# Nanobody substitutions against the mitochondrial ATP synthase gamma subunit

Target, ATP synthase subunit gamma (ATPC) from Arabidopsis thaliana: ISTQVVRNRMKSVKNIQKITKAMKMVAASKLRAVQGRAENSRGLWQPFTALLGDNPSIDVKKSVVVTLSSDKGLCGGINSTVVKVSRALYKLNAGPEKEVQFVIVGEKAKAIMFRDSKNDIVLSVTELNKNPLNYAQVSVLADDILKNVEFDALRIVYNKFHSVVAFLPTVSTVLSPEIIEKESEIGGKLGELDSYEIEGGETKGEILQNLAEFQFSCVMFNAVLENACSEMGARMSAMDSSSRNAGEMLDRLTLTYNRTRQASITTELIEIISGASALEAAK

Starting nanobody: EVQLVESGGGVVQPGRSLRLSCAASGFTFSDYAMHWVRQAPGKGLEWIGNIYYSGSTFYNPSLKSLVTISRDDSTNTLYLQMNSLRAEDTAIYYCARLSKYYSWSGTRLSFDYWGKGTLVTVSS

The predicted pose of the binder on its target:
Amino acid sequence: ISTQVVRNRMKSVKNIQKITKAMKMVAASKLRAVQGRAENSRGLWQPFTALLGDNPSIDVKKSVVVTLSSDKGLCGGINSTVVKVSRALYKLNAGPEKEVQFVIVGEKAKAIMFRDSKNDIVLSVTELNKNPLNYAQVSVLADDILKNVEFDALRIVYNKFHSVVAFLPTVSTVLSPEIIEKESEIGGKLGELDSYEIEGGETKGEILQNLAEFQFSCVMFNAVLENACSEMGARMSAMDSSSRNAGEMLDRLTLTYNRTRQASITTELIEIISGASALEAAK
Amino acid sequence: EVQLVESGGGVVQPGRSLRLSCAASGFTFSDYAMHWVRQAPGKGLEWIGNIYYSGSTFYNPSLKSLVTISRDDSTNTLYLQMNSLRAEDTAIYYCARLSKYYSWSGTRLSFDYWGKGTLVTVSS
């Protein structure tokens, strides 16, 4: 192997190290920009969940699994984890009189699930976070989802952000107004709504529908922000590991370069001495 | 291969009713939202309305009282019922399938397949 081949490889590894360090810094900046918003959004839907119920293990006939993933890779296990949870939910909830459908957000889960779940996908959206995320954008997405599915339970699968080294696979469940009303008859939770005077001609059913839609929008907003944070954190960790690995490879290549260079010099000296000996022998 | 074929067009007198059909093949019809769109001579496309696989319908507000969209998933057929037709309803009527795969940053919702259209002429 030539010293030039080793030197060219060293240059390539150094460029990889430089690029991965830059990618780590970009991911860190993006994480700082969105982390506070994700944390602040965690409380938006809790009062509605307390009122409307959130029985995540409820046995229903029609489940829709909303799988949140990234559009870009190099973010560790973020995308494979939500696909695994989504498939587990499918196996638990599908049956002879039970239907499970998928709504996929993000290119990475789409690519994985398209191979074996294509017929169960009712909607797929990519490039959601190409522009900065805000509530209005996510509420339009939530509306698009509601217009395309009928459900007893929507189960949103995402990675809740914990730290740059940890994310928590999470399922948030939003129940249909019909299921909420049925469950509350057992527990009496919706009786608090009956105490309010209805103005403007709205029925209890219309009020419940509006509350469920708002709950879904809020849960989606938090979930999208959480998953974005988890993606950036996982990308930081992956880029840090790649940069360290590149540094270690560079160290090994430096040793190889020095050994190869020394061997080449030694060979050249032997050839010069041999040539000089041949000339003297001729004399 | 996805195909959408409209039928039921023709010449009709003002005030009468007409039902258009769209036969679908080459895909699982019951999984898709379907739309009707029309184009009057010399004008742009005008959205009429849609029907989701759930049966939910939405209409162009200017046409809401005049049209009804339905679907028969057992025959893979989309229907447009039009009532009280006027000369201004003269147009080529298309059925279109809404893609369930879209990019948020591009065309958010897009029609991936269109029929060839059926001409409706309203004249006395």
């Amino acid at each position: 192997i030539s010293t030039q081949v080793v030197r060219n490889r060293m240059k390539s590894v150094k460029n990889i190290q430089k690029i991965t360090k830059a990618m780590k810094m970009v991911a860190a900046s993006k994480l700082r920009a969105v982390q506070g918003r994700a944390e602040n959004s965690r409380g938006l839907w809790q009062p509605f969940t307390a009122l409307l119920g959130d029985n995540p293990s409820i046995d229903v006939k029609k489940s829709v699994v909303v799988t949140l993933s990234s559009d870009k890779g190099l973010c560790g296990g973020i995308n494979s984890t939500v696909v695994k949870v989504s498939r587990a939910l499918y196996k638990l909830n599908a049956g002879p009189e039970k239907e499970v459908q998928f709504v996929i957000v993000g290119e990475k889960a789409k690519a994985i699930m398209f191979r074996d779940s294509k017929n169960d996908i009712v909607l797929s959206v990519t490039e959601l976070n190409k522009n900065p995320l805000n509530y209005a954008q996510v509420s339009v997405l939530a509306d698009d989802i509601l217009k395309n599915v009928e459900f007893d339970a929507l189960r949103i699968v995402y990675n809740k952000f914990h730290s740059v080294v940890a994310f928590l696979p999470t399922v948030s469940t939003v129940l249909s107004p019909e299921i909420i009303e049925k469950e509350s008859e057992i527990g009496g939770k919706l009786g608090e709504l009956d105490s309010y005077e209805i103005e403007g001609g709205e029925t209890k059913g219309e009020i419940l529908q509006n509350l469920a839609e708002f709950q879904f929008s809020c849960v989606m907003f938090n979930a999208v922000l959480e998953n974005a944070c988890s993606e950036m954190g996982a990308r930081m960790s992956a880029m840090d590991s790649s940069s360290r690995n590149a540094g270690e490879m560079l160290d090994r290549l430096t040793l190889t370069y020095n050994r190869t260079r020394q061997a080449s010099i030694t060979t050249e000296l032997i050839e010069i001495i041999s040539g000089a000996s041949a000339l003297e022998a001729a004399k | 291969e996805v195909q959408l074929v409209e039928s039921g067009g023709g010449v009709v007198q003002p005030g009468r009713s007409l039902r258009l059909s769209c036969a679908a093949s080459g895909f699982t019809f019951s999984d898709y939202a379907m739309h009707w769109v029309r184009q009057a001579p010399g004008k742009g496309l005008e959205w009429i309305g849609n029907i989701y696989y759930s049966g939910s319908t939405f209409y162009n507000p200017s046409l809401k009282s005049l049209v009804t969209i339905s679907r028969d998933d057992s025959t893979n057929t989309l229907y447009l019922q039009m009532n009280s037709l006027r000369a201004e309803d003269t147009a080529i009527y298309y059925c279109a399938r809404l893609s369930k795969y879209y990019s948020w940053s591009g065309t958010r919702l897009s029609f991936d397949y269109w029929g060839k259209g059926t001409l409706v002429t309203v004249s006395s």

The site comprised a target strand (Leu123 to Thr126), a helix bearing Val140, Asp144, Lys147 and Asn148, and their surroundings. Numbering is sequential along each chain, and residues belong to the nanobody unless assigned to the target.

All structures and changes in binding were computed predictions, untested by experiment. Each candidate was built on and compared with the template, the best design so far.

## Candidate 1

Ala33 to Trp in CDR1 and Ser99 to Pro in CDR3 were applied to the starting design, which had no reliably modelled placement. The candidate scored above it and became the template. Its placement was also uncertain, so contacts could not explain the gain.

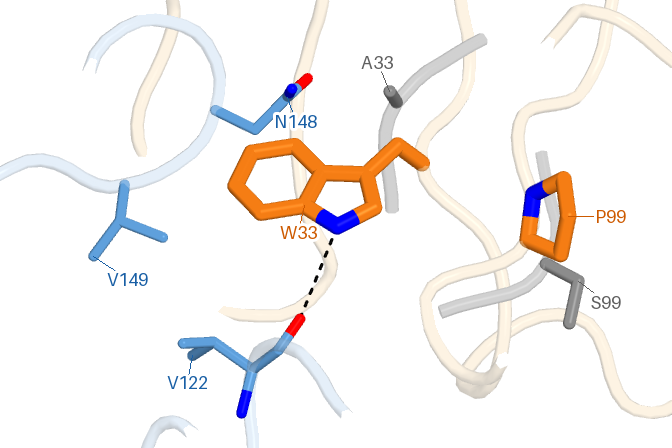
Ala33 to Trp and Ser99 to Pro, with old side chains gray, new ones orange, and target Val122, Asn148 and Val149 blue. Throughout, dashed lines are the polar contacts of just the one model drawn; the text follows the consensus of the predictions, so the two can differ.

## Candidate 2

Trp33 to Ala and His35 to Ser in CDR1 accompanied Asn50 to Tyr in CDR2, all at positions without assignable contacts. Computed binding went down. No dependable complex emerged to show why.

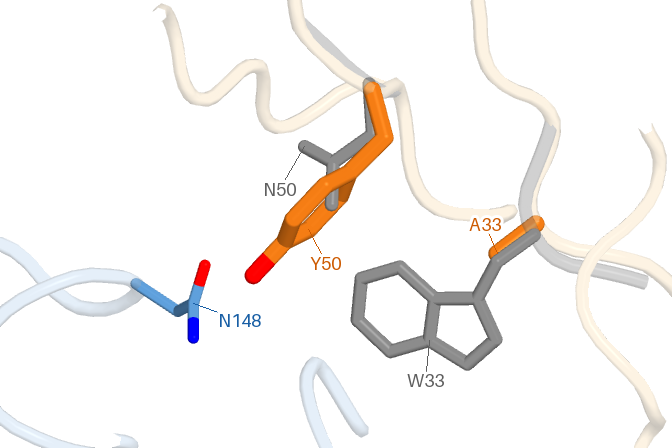
Trp33 to Ala and Asn50 to Tyr with target Asn148, the template overlaid on the new pose.

## Candidate 3

Trp33 to Thr was paired with Tyr52 to Phe in CDR2, neither old residue having a defined partner. The pair was inferior by the score. Docking remained unresolved, leaving the cause open.

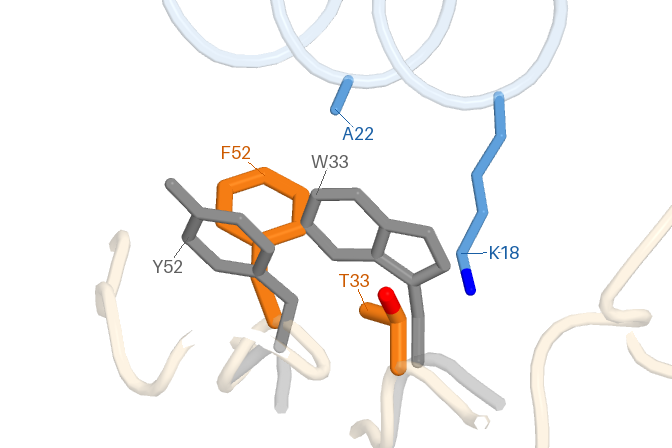
Tyr52 to Phe and Trp33 to Thr with target Lys18 and Ala22, the template overlaid on the new pose.

## Candidate 4

Trp33 to Ser and, in CDR3, Leu98 to Tyr replaced residues with no established contacts. The candidate scored far above the template and replaced it.

A well-defined complex appeared, with Tyr98 against target Leu123, Asp144 and Asn148, and Ser33 grazing that asparagine. The ring plausibly bridged strand and helix while the smaller residue at 33 made room, although their contributions were not separated.

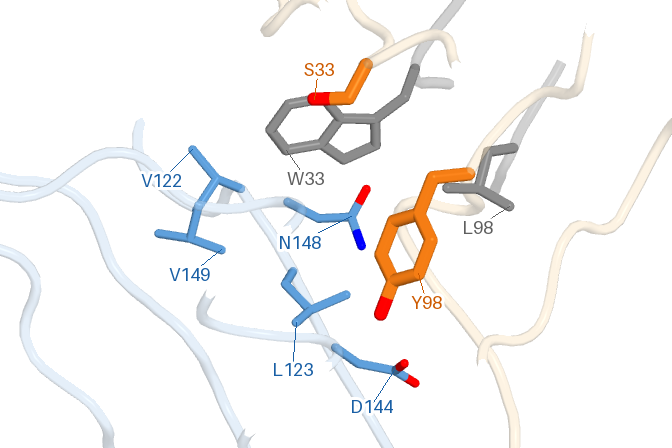
Leu98 to Tyr and Trp33 to Ser with target Val122, Leu123, Asp144, Asn148 and Val149.

## Candidate 5

Ser33 to Gly, Tyr98 to Leu and Leu109 to Tyr altered the pair beside target Asn148 and a CDR3 leucine resting on target Asp144. The result scored below the template. Its placement became uncertain, perhaps because lost ring packing coincided with added bulk at 109.

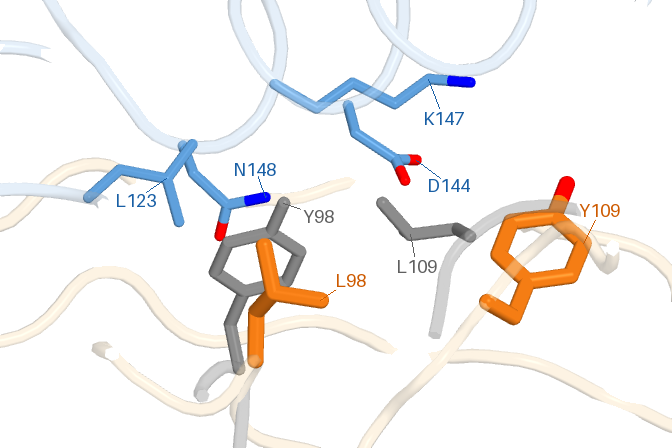
Tyr98 to Leu and Leu109 to Tyr with target Leu123, Asp144, Lys147 and Asn148.

## Candidate 6

The substitutions were Ser54 to Arg in CDR2, and Tyr101 to Gly and Tyr102 to Ser in CDR3. Ser54 had hydrogen-bonded to target Glu150, and Tyr101 had lain against target Phe114 and Ser124. Tyr102 had paired with the target strand's backbone, covered its Leu123 and Val125, and hydrogen-bonded to target Asp144.

Computed binding went down sharply, and no reliable complex remained. Stripping two rings from a partly hydrophobic surface was a likely cause, though the arginine may have contributed.

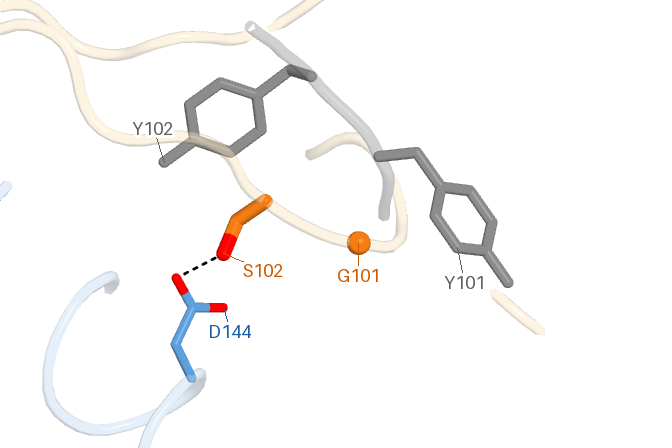
Tyr102 to Ser and Tyr101 to Gly with target Asp144, the template overlaid on the new pose.

## Candidate 7

Ser33 to Ala, Tyr98 to Val and Pro99 to Thr replaced the bridging ring and two residues that lightly touched target Asn148 and Leu123. The candidate was far inferior by the score and could not be placed with confidence. Short, branched valine may have failed to span the gap, and losing proline may have loosened CDR3.

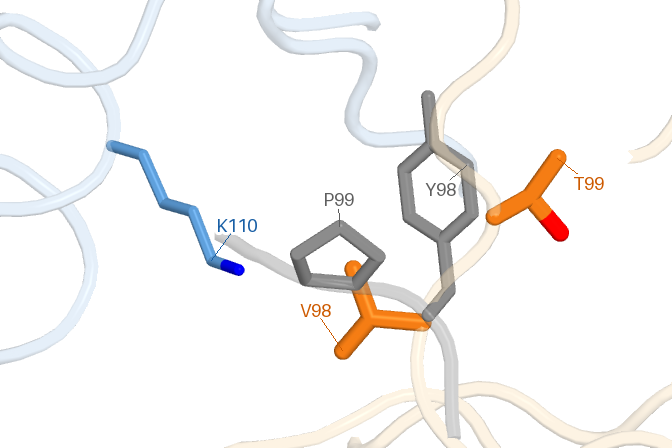
Tyr98 to Val and Pro99 to Thr with target Lys110, the template overlaid on the new pose.

## Candidate 8

Ser33 to Ala and Tyr98 to Leu, both beside target Asn148, were combined with Ser103 to Lys and Ser110 to Asp in CDR3. Ser103 had hydrogen-bonded to target Thr126, and Ser110 had brushed target Asp144. Computed binding went up slightly, and all four substitutions were carried forward.

Lys103 formed a salt bridge with target Glu127, Leu98 only grazed target Asn148, and Ala33 and Asp110 had no persistent contacts. Lys100 and Leu109 gained hydrogen bonds, while His35, Trp47 and Phe58 lost contacts with the target helix. These gains and losses may have nearly cancelled.

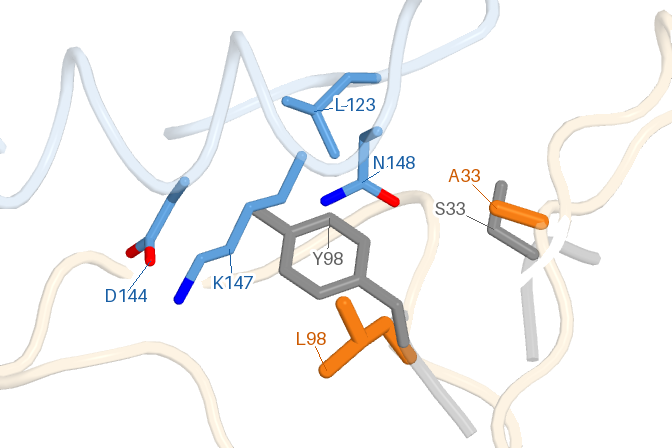
Tyr98 to Leu and Ser33 to Ala with target Leu123, Asp144, Lys147 and Asn148.

## Candidate 9

Lys103 to Ser, Thr107 to Lys and Asp110 to Glu changed the partner of target Glu127, a threonine skimming target Val140 and Asp144, and an aspartate without a target partner. This combination scored below the template.

Ser103 hydrogen-bonded to target Glu127, while Lys107 and Glu110 made no lasting contact. A new salt bridge from Arg108 to target Asp144 apparently failed to offset the losses, which included Tyr53's contacts with target Gln101.

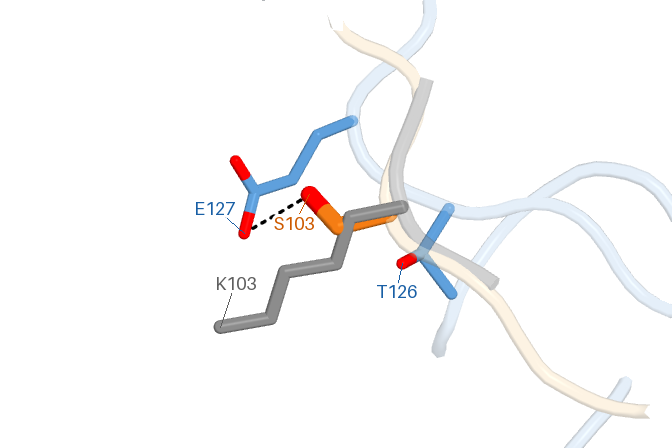
Lys103 to Ser with target Thr126 and Glu127.

## Candidate 10

Asn50 to Tyr joined Lys103 to Ser and Asp110 to Ser. Asn50 had hydrogen-bonded to the backbone of target Lys147, and Lys103 had paired with target Glu127. Computed binding fell.

Tyr50 only skimmed target Lys147 through Glu150, and Ser103 made glancing contacts. Trading two polar interactions for loose contact may have outweighed new bonds from Tyr52 and Arg108.

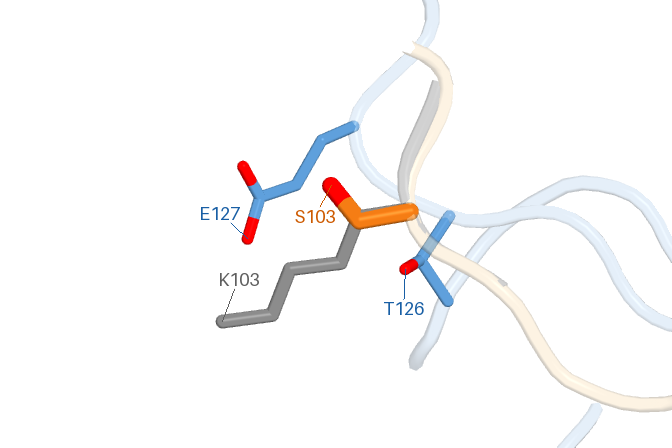
Position 103, Lys to Ser, with target Thr126 and Glu127.

## Candidate 11

Lys103 to Ser, Thr107 to Tyr and Asp110 to Ser again altered the salt-bridging lysine and the light contact at 107. By the score, the candidate was inferior.

Ser103 hydrogen-bonded to target Thr126. Tyr107 touched target Val140 and Asp144 as faintly as threonine had, so the ring seemingly offered little to offset the other changes.

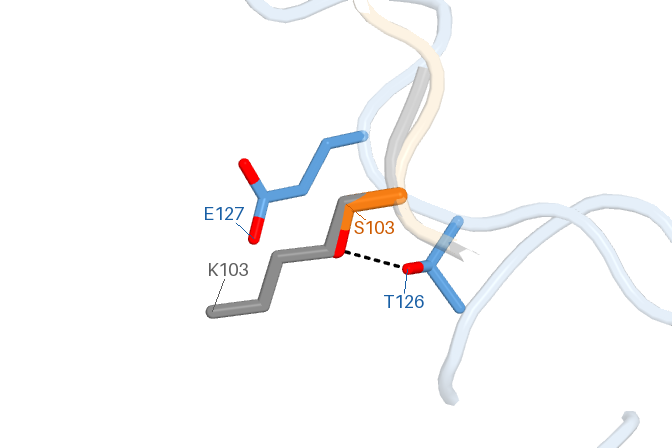
Target Thr126 and Glu127 with the nanobody's Lys103 to Ser substitution.

## Candidate 12

Tyr102 to Phe, Lys103 to Thr and Asp110 to Ser were made together. Tyr102 had formed backbone hydrogen bonds with target Ser124 and Thr126, next to the lysine's salt bridge. The candidate scored below the template.

The nanobody shifted, with Phe102 pairing instead with target Val122 and Ser124, Thr103 grazing the strand, and Tyr53 and Lys100 losing contacts. This slip in register may explain the decline, but could not be attributed to the missing hydroxyl alone.

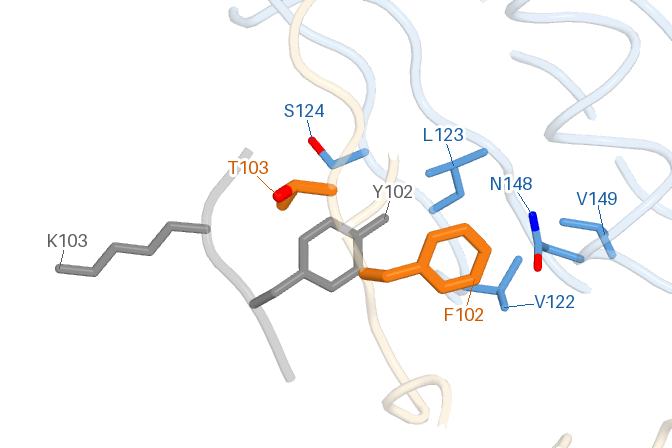
Tyr102 to Phe and Lys103 to Thr with target Val122, Leu123, Ser124, Asn148 and Val149, the template overlaid on the new pose.

## Candidate 13

Lys103 to Thr, Leu109 to Met and Asp110 to Ser included the partner of target Glu127 and a leucine that met target Asp144 through packing and a backbone hydrogen bond. Computed binding probably went down. Thr103 and Met109 kept the packing but lacked the salt bridge and hydrogen bond, which could account for a decline.

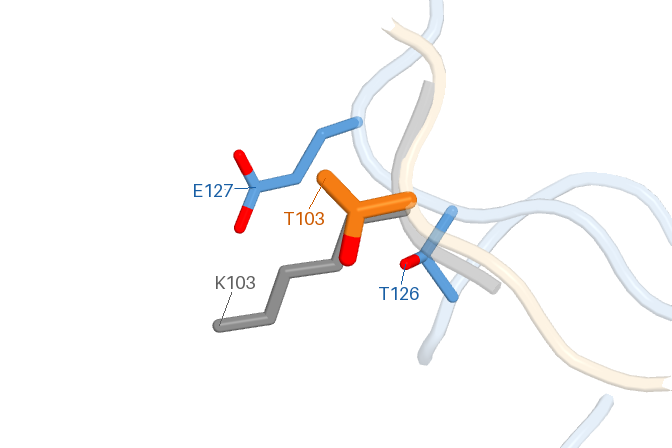
Lys103 to Thr with target Thr126 and Glu127.

## Candidate 14

Ala33 to Ser, Leu98 to Phe and Lys103 to Ser replaced an alanine without steady contacts, a leucine grazing target Asn148, and the salt-bridging lysine. The candidate was far superior by the score and became the template.

Phe98 lay against target Leu123, Asp144 and Asn148. Ser33 hydrogen-bonded to the backbone of target Asn148, and Ser103 to target Thr126, while His35, Trp47 and Phe58 regained their helix contacts. As in candidate 4, serine at 33 with a ring at 98 appeared to seat the nanobody against the helix. The Lys103 salt bridge was dispensable in this setting.

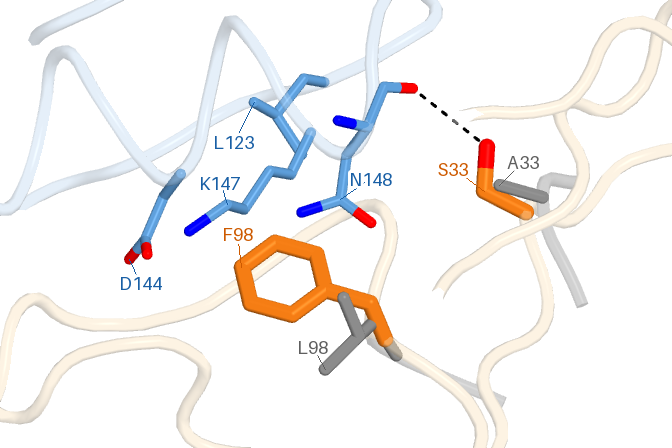
Leu98 to Phe and Ala33 to Ser with target Leu123, Asp144, Lys147 and Asn148.

## Candidate 15

Tyr32 to His in CDR1, with Asp110 to Ser and Tyr113 to Val in CDR3, changed residues that had no persistent target contact. Computed binding dropped steeply.

Of the new residues, only Ser110 brushed the target, at its Asp144. Tyr102 and Trp104 gained contacts, but Arg108 and Leu109 lost some with the helix, suggesting that the replaced residues had supported the loop's shape. Candidates 9 to 13 had also lost Asp110, although it was never changed alone.

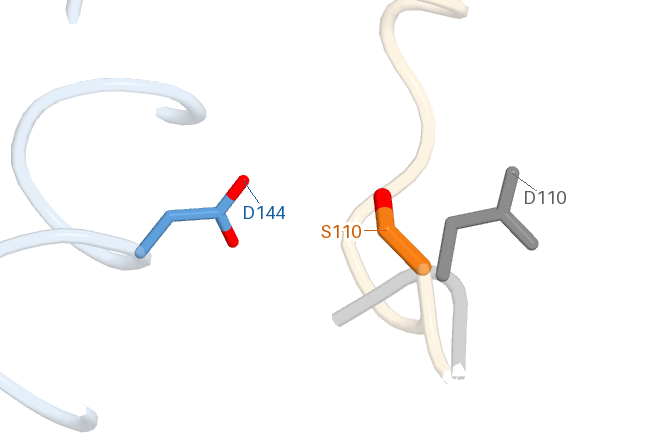
Asp110 to Ser with target Asp144.

## Candidate 16

Trp104 to Thr was the sole substitution, at a CDR3 residue that had covered target Val125, Leu128, Val140 and Leu141. It scored far below the template.

Thr104 kept the backbone pairing with target Thr126 and added hydrogen bonds to the backbone of target Thr126 through Leu128. The hydrophobic packing vanished, as did a salt bridge from Arg108 to target Asp143. Extra polar bonds apparently could not replace a large ring on this nonpolar patch.

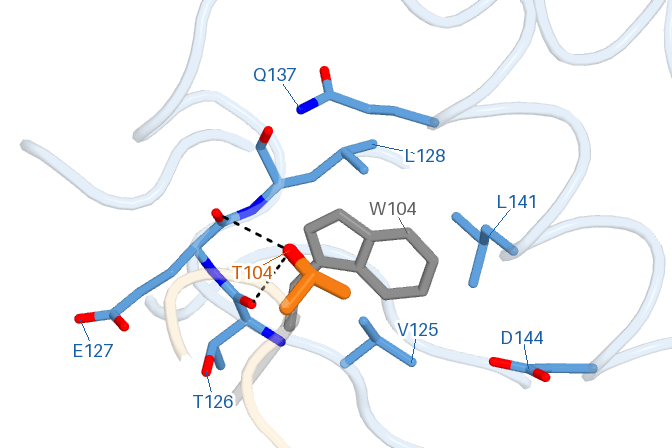
Trp104 to Thr with target Val125, Thr126, Glu127, Leu128, Gln137, Leu141 and Asp144.

## The final design and what the predictions favored

Candidate 14 was the best overall and scored far above the start, from which it differed by Ala33 to Ser, Leu98 to Phe, Ser99 to Pro and Ser110 to Asp.

Final nanobody: EVQLVESGGGVVQPGRSLRLSCAASGFTFSDYSMHWVRQAPGKGLEWIGNIYYSGSTFYNPSLKSLVTISRDDSTNTLYLQMNSLRAEDTAIYYCARFPKYYSWSGTRLDFDYWGKGTLVTVSS

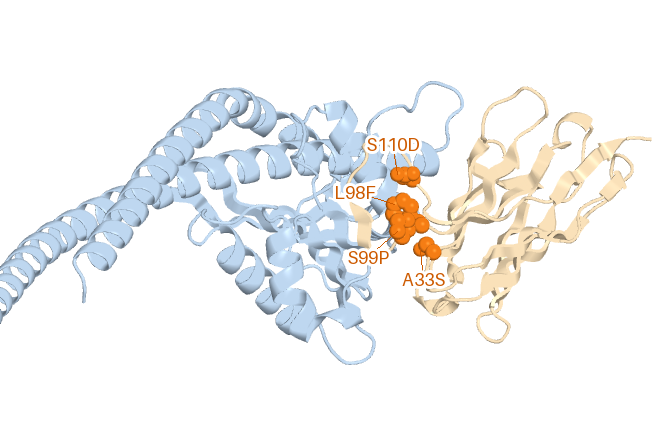
The final complex, with the target pale blue, the nanobody pale orange, and side chains that differ from the start as orange spheres.

The predictions favored a CDR3 that paired its backbone with target Ser124 and Thr126 and covered the neighboring hydrophobic surface with aromatic rings. Trp104 had the clearest support, being the only residue tested alone. Tyr101, Tyr102, and Phe or Tyr at 98 together with Ser33 were supported by combined substitutions. Around this core, Ser33, His35, Asn50 and Tyr52 hydrogen-bonded to the end of the target helix, Trp47 and Phe58 rested on target Lys147, and Ser54 and Ser56 offered hydroxyls to target Glu150.

The predictions disfavored small residues in place of the rings at 101, 102 and 104, and combinations that added bulk at 50, 107 or 109. They also argued for retaining Pro99 and the group of Tyr32, Asp110 and Tyr113, which may shape the binding loop despite making little or no contact with the target.